# Mutating a minibinder against a Bacillaceae RNA polymerase sigma factor

Target sequence: MDNQSLDTIYRSYMIDIYRYLLSLCGDSYLAEDIVQETFLRAFLYIEDINNINNIKPWLFSVAYHTFVDVKRKAKFNVIKEDYFFGNIMQMDSPEKKVILKKQVQEIRQIINKMKEKQKHAILLVDFHQLSYQEAATVMSVNVPHLKVLLFRARKAVVKRQYERSKFDE

Starting minibinder: MRFSDDDDGESFFDLNPDLVEDVLKLIEEKAKDFTFDDILEYLEENEDELPEDAKKRYRAAKDSGGDEEDLLEVLLELDDDDDDD

The site on the sigma factor is mostly helical, mixing nonpolar residues (Ile107, Phe127, Val148, Phe151) with charged ones (Asp126, Lys147, Arg152, Arg154). Every structure and outcome here is computed, and none is measured. Each candidate is compared with the parent sequence, the best design up to that point.

## 1. D14A + E21L

Binder loop residue Asp14 grazes target Met89 and Val104, while Glu21 in helix 1 has no steady contact. With both mutations, the predicted verdict for binding is no change. Ala14 meets target Leu22 and Ser23, and Leu21 meets Leu100 and Gln103, but contacts lost elsewhere may offset these. The parent stays.

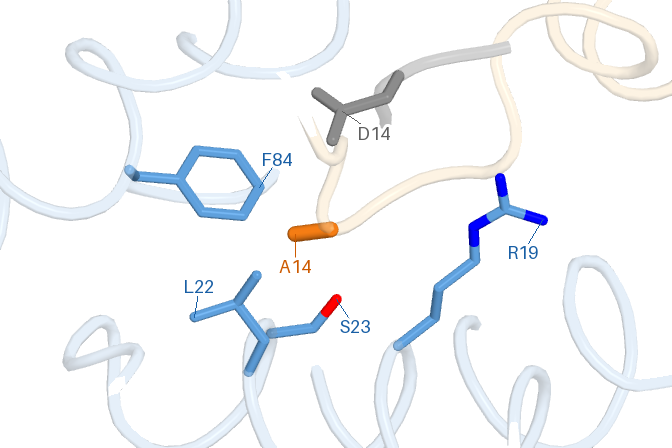
D14A near target Arg19, Leu22 and Ser23, with the old side chain gray, the new one orange and the target blue. Each close-up shows one of several predicted models, with close polar atoms joined by dashes; the text follows the consensus of the predictions, so the two can differ.

## 2. K30T

Binder Lys30, in helix 1, forms a salt bridge with target Asp126 and lies against the like-charged Arg154. The model suggests that K30T leaves affinity far lower. No reliable pose emerges, perhaps because short, branched threonine lacks lysine's reach and suits a helix poorly. The mutation is dropped.

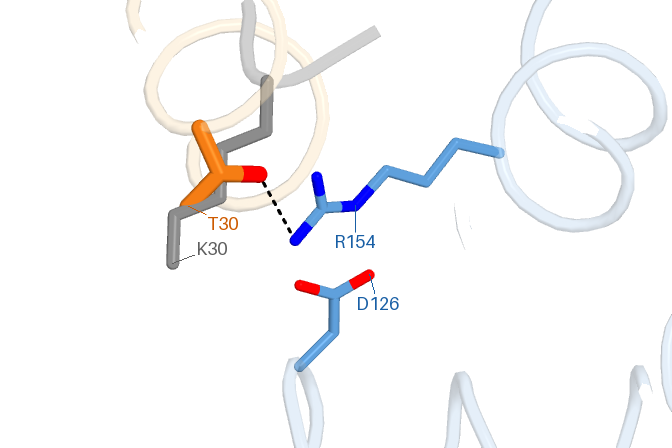
K30T with target Asp126 and Arg154.

## 3. M1R + E10W

Neither Met1 nor Glu10, both in the binder's opening loop, touches the target steadily. For predicted binding, the pair is neutral. Arg1 only brushes target Tyr10 and Gln36, and Trp10 finds no lasting partner, so the parent is unchanged.

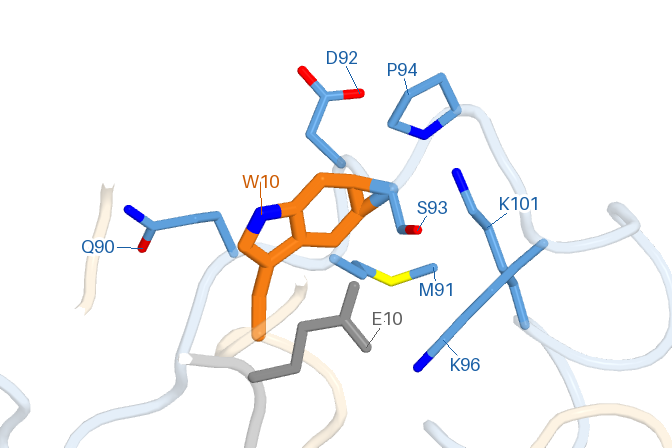
E10W with target Pro94, Lys96 and Lys101.

## 4. F12W + L72K

Binder loop residue Phe12 rests on target Phe127, and Leu72 in helix 4 has no stable contact. If both mutations are introduced, the predicted verdict is improvement. Trp12 spans target Arg19 and Phe127, Lys72 lies against Phe151, and binder Leu76 gains Lys155. The larger ring and lysine's long chain may both add packing, though neither is tested alone. This becomes the parent sequence.

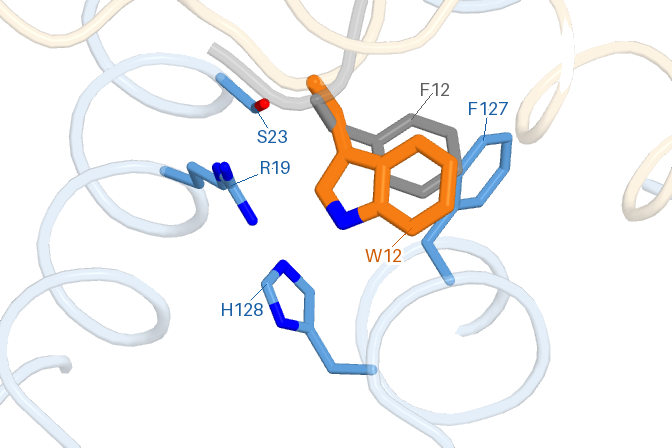
F12W with target Arg19, Phe127 and His128.

## 5. F34I

Binder Phe34, in a loop, sits against target Lys147, Val148 and Phe151. The model suggests that F34I leaves affinity higher than before. Ile34 keeps the same partners, but the pose shifts: binder Phe13 reaches target Val104, Leu24 reaches Gln161, and Lys30 makes a backbone hydrogen bond with Arg154. The smaller hydrophobic side chain may let the binder settle more snugly. F34I is carried forward.

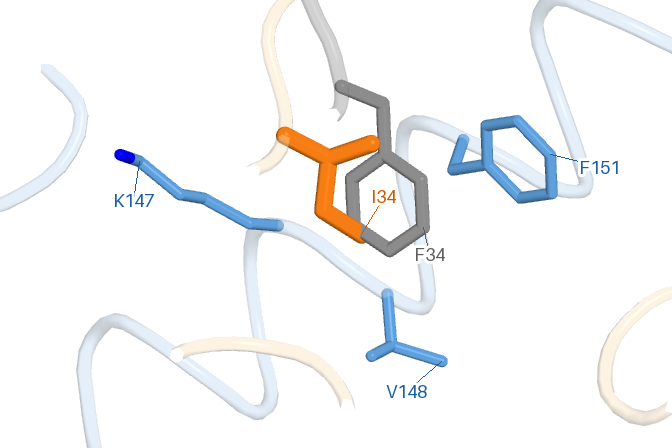
F34I with target Lys147, Val148 and Phe151.

## 6. D14E + K72M

Binder Asp14 now contacts target Leu22, Ser23 and Arg108, and Lys72 lies on Phe151. For predicted binding, these mutations are strongly detrimental. Glu14 trades Leu22 and Ser23 for Leu100 and forms a salt bridge with Arg108, while Met72 touches Phe151 and Lys155. The shifted pose may be the cost, since binder Asp33 loses its hydrogen bond to target Tyr132 and Ile34 leaves Val148. Neither mutation is kept.

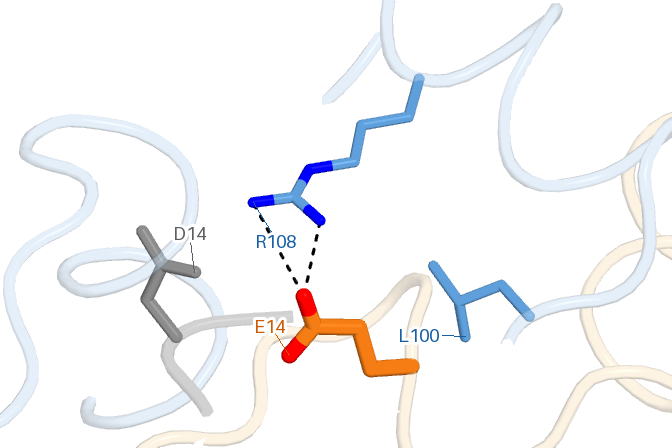
D14E with target Leu100 and Arg108.

## 7. E45L + L75K

Binder Glu45, in helix 2, hydrogen-bonds to target Asn142. Leu75, in helix 4, covers target Val148 and Phe151, with a backbone hydrogen bond to Arg152. With both replaced, the predicted verdict is severe impairment. The model finds no dependable pose. Losing a polar bond and putting charge on a nonpolar patch could each contribute. The parent stands.

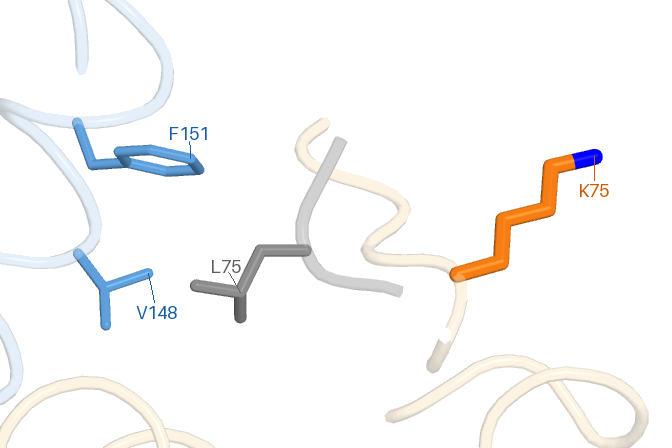
L75K with target Val148 and Phe151.

## 8. L26R + K32Y

Binder Leu26, in helix 1, and Lys32, in the following loop, lack steady target contacts. The model suggests that the pair raises affinity. Arg26 hydrogen-bonds to the backbone of target Asp126 and touches Gln129, while Tyr32 both lies against and hydrogen-bonds to Lys155. Together these contacts appear to outweigh losses that include binder Lys30's salt bridge. Both mutations join the parent sequence.

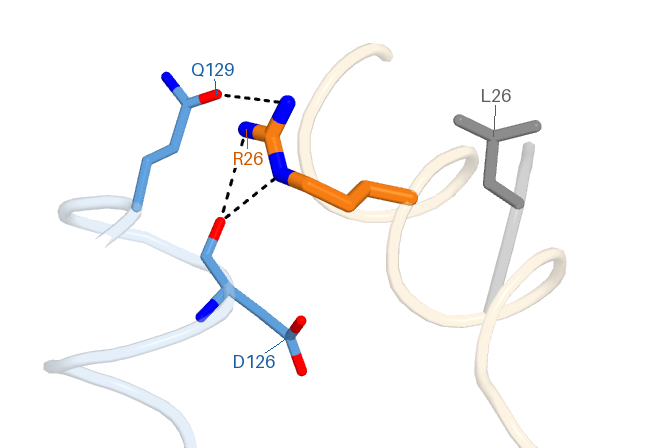
L26R with target Asp126 and Gln129.

## 9. K30H + Y42T

Binder Lys30 lies along target Arg154, and Tyr42 in helix 2 covers His145 and Val148. For predicted binding, the combination is highly detrimental. His30 keeps the backbone hydrogen bond to Arg154 but loses the packing, and Thr42 reaches only Val148. Reduced coverage at either position could be responsible, and the candidate is set aside.

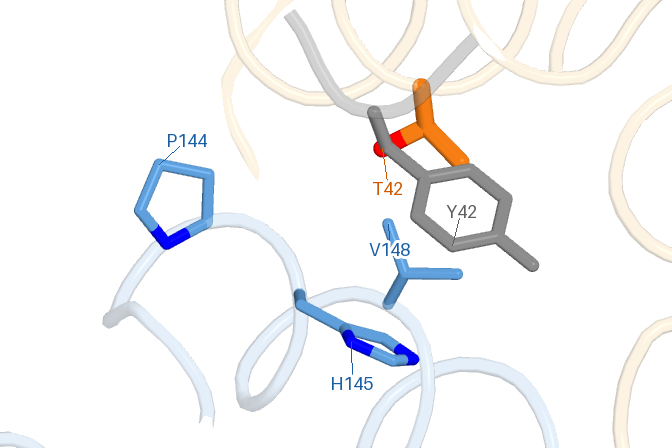
Y42T with target Pro144, His145 and Val148.

## 10. D80Q

Asp80, in the binder's acidic tail, has a salt bridge with target Arg152 and a backbone hydrogen bond with Lys115. If D80Q is introduced, the predicted verdict is no change. Gln80 merely grazes Lys115, suggesting that those probably exposed bonds contribute little. The parent keeps Asp80.

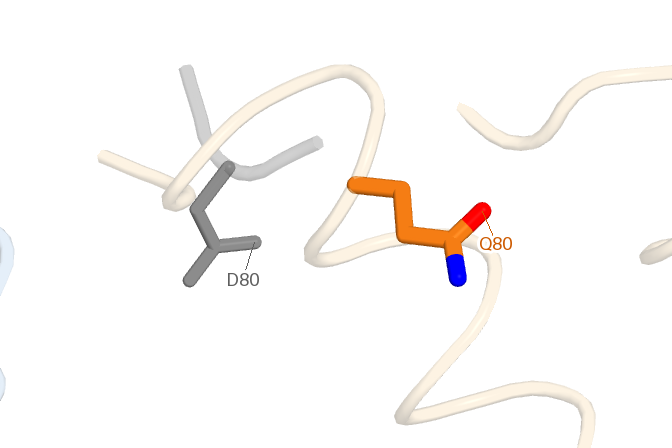
D80Q, with no target residue near enough to be drawn.

## 11. D5Y + V23F

Binder loop residue Asp5 has no steady partner, and Val23 in helix 1 touches target Phe127. The model suggests that these mutations leave affinity about where it was. Tyr5 stays unengaged, while Phe23 adds target Ile122, Asp126 and Val157. Binder Arg26 loses its contacts, however, which may cancel the gain. Neither is adopted.

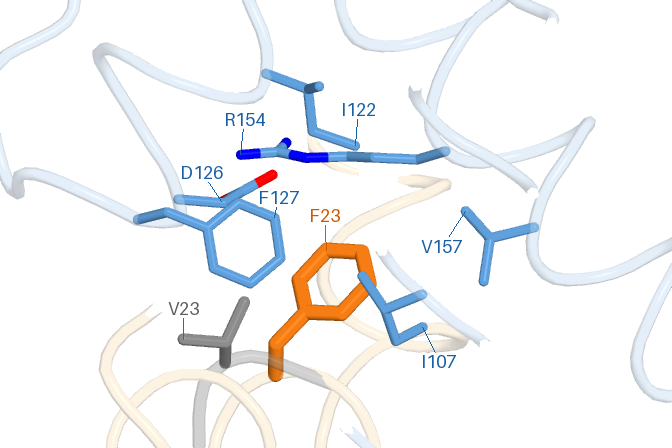
V23F with target Ile122, Asp126, Phe127 and Val157.

## 12. L15F + D80T

Binder loop residue Leu15 rests on target Arg19, and Asp80 bonds to Lys115 and Arg152. For predicted binding, this pair is neutral. Phe15 keeps the Arg19 contact, and Thr80 is only faintly engaged, again suggesting that the charge is dispensable. The parent stays.

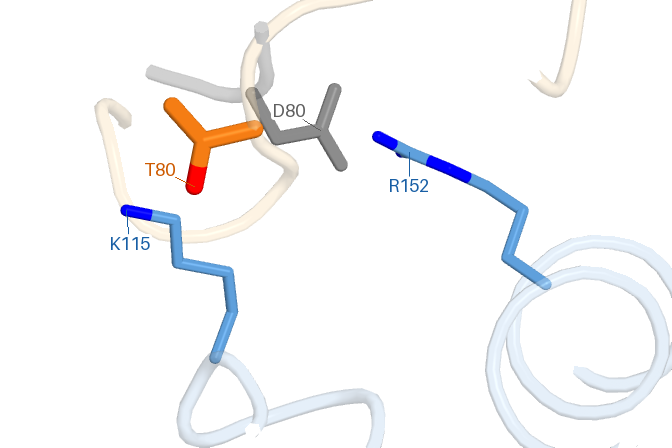
D80T with target Lys115 and Arg152.

## 13. E10Q + L15M

Binder Glu10 now forms a salt bridge with target Lys96, and Leu15 touches Arg19. With these mutations, the predicted verdict is no change. Gln10 gives up the bridge and skims target Tyr18 and Leu22, while Met15 stays on Arg19. Both positions seem tolerant, and the parent is retained.

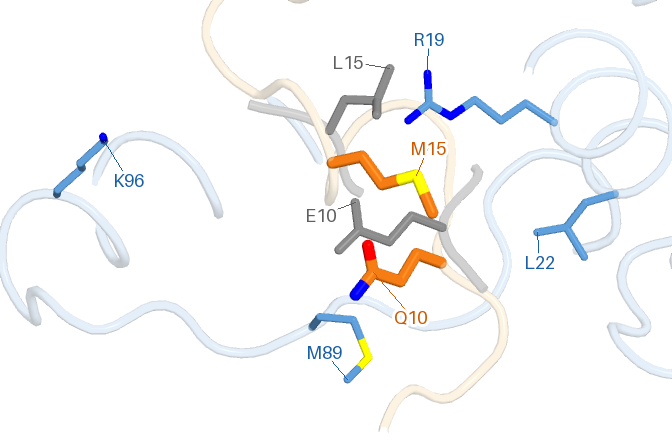
E10Q + L15M with target Arg19, Leu22 and Lys96.

## 14. E10D + Y42E

Binder Glu10 pairs with target Lys96, and Tyr42 covers His145 and Val148. The model suggests that these mutations leave affinity much lower. Asp10 only brushes target Arg19. Glu42 keeps both partners and even hydrogen-bonds to His145, but binder Glu45 loses its bond to Asn142. Since position 10 has tolerated other changes, replacing an aromatic ring with a charge beside Val148 is the likelier cause. Both are discarded.

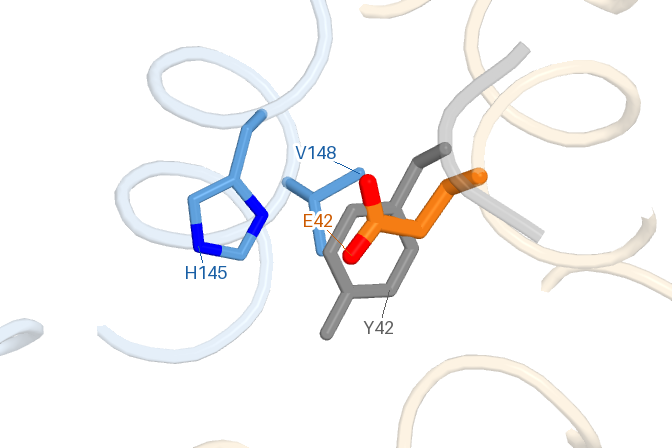
Y42E with target His145 and Val148.

## 15. L15Y + P17R

Binder Leu15 contacts target Arg19, and Pro17 in helix 1 contacts Lys101. For predicted binding, the pair is detrimental. Tyr15 stays on Arg19, Arg17 moves to Leu100, and binder Val20 loses target Val104. Position 15 has accepted another aromatic, so suspicion falls on exchanging rigid proline for a positive charge near target lysines. The parent is unchanged.

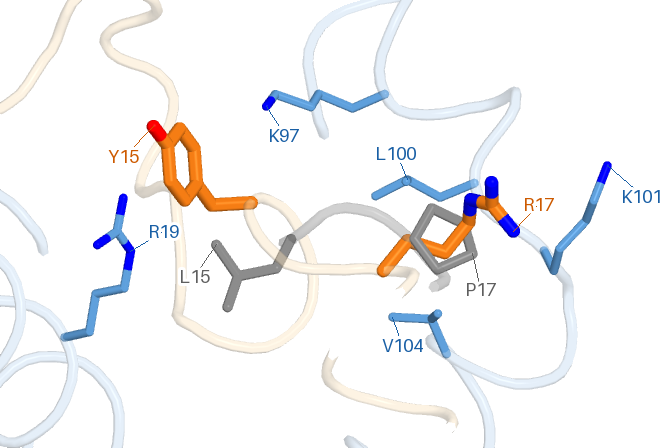
L15Y + P17R with target Arg19, Leu100, Lys101 and Val104.

## What the predictions favor

The best design is candidate 8, carrying F12W + L26R + K32Y + F34I + L72K. It has a confidently modelled interface and is predicted to bind far better than the start.

Final minibinder: MRFSDDDDGESWFDLNPDLVEDVLKRIEEKAYDITFDDILEYLEENEDELPEDAKKRYRAAKDSGGDEEDLKEVLLELDDDDDDD

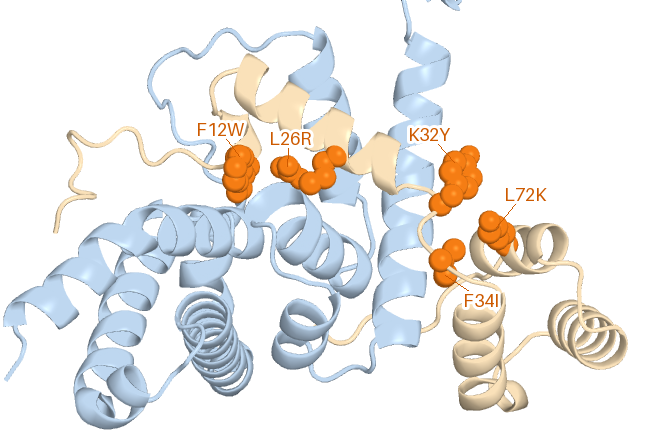
The final complex, with the target pale blue, the binder pale orange and the mutated side chains as orange spheres.

The predictions favor nonpolar cover over target Val148 and Phe151, supplied by binder Ile34, Tyr42 and Leu75, with isoleucine preferred to phenylalanine at 34. Binder Phe13, Val23, Leu24 and Ile27 cover the surface running from target Ile107 to Phe127 and Val157. Long lysine at binder position 30 suits target Arg154.

Two further preferences come only from paired mutations: a large aromatic at binder position 12 with lysine at 72, and hydrogen-bonding Arg26 with Tyr32, reaching target Asp126 and Lys155. Binder positions 10, 15 and 80 appear permissive.

The predictions argue against threonine at binder position 30 and, less directly, against charge at 17, 42 or 75, a small residue at 42, and new contacts that displace established ones.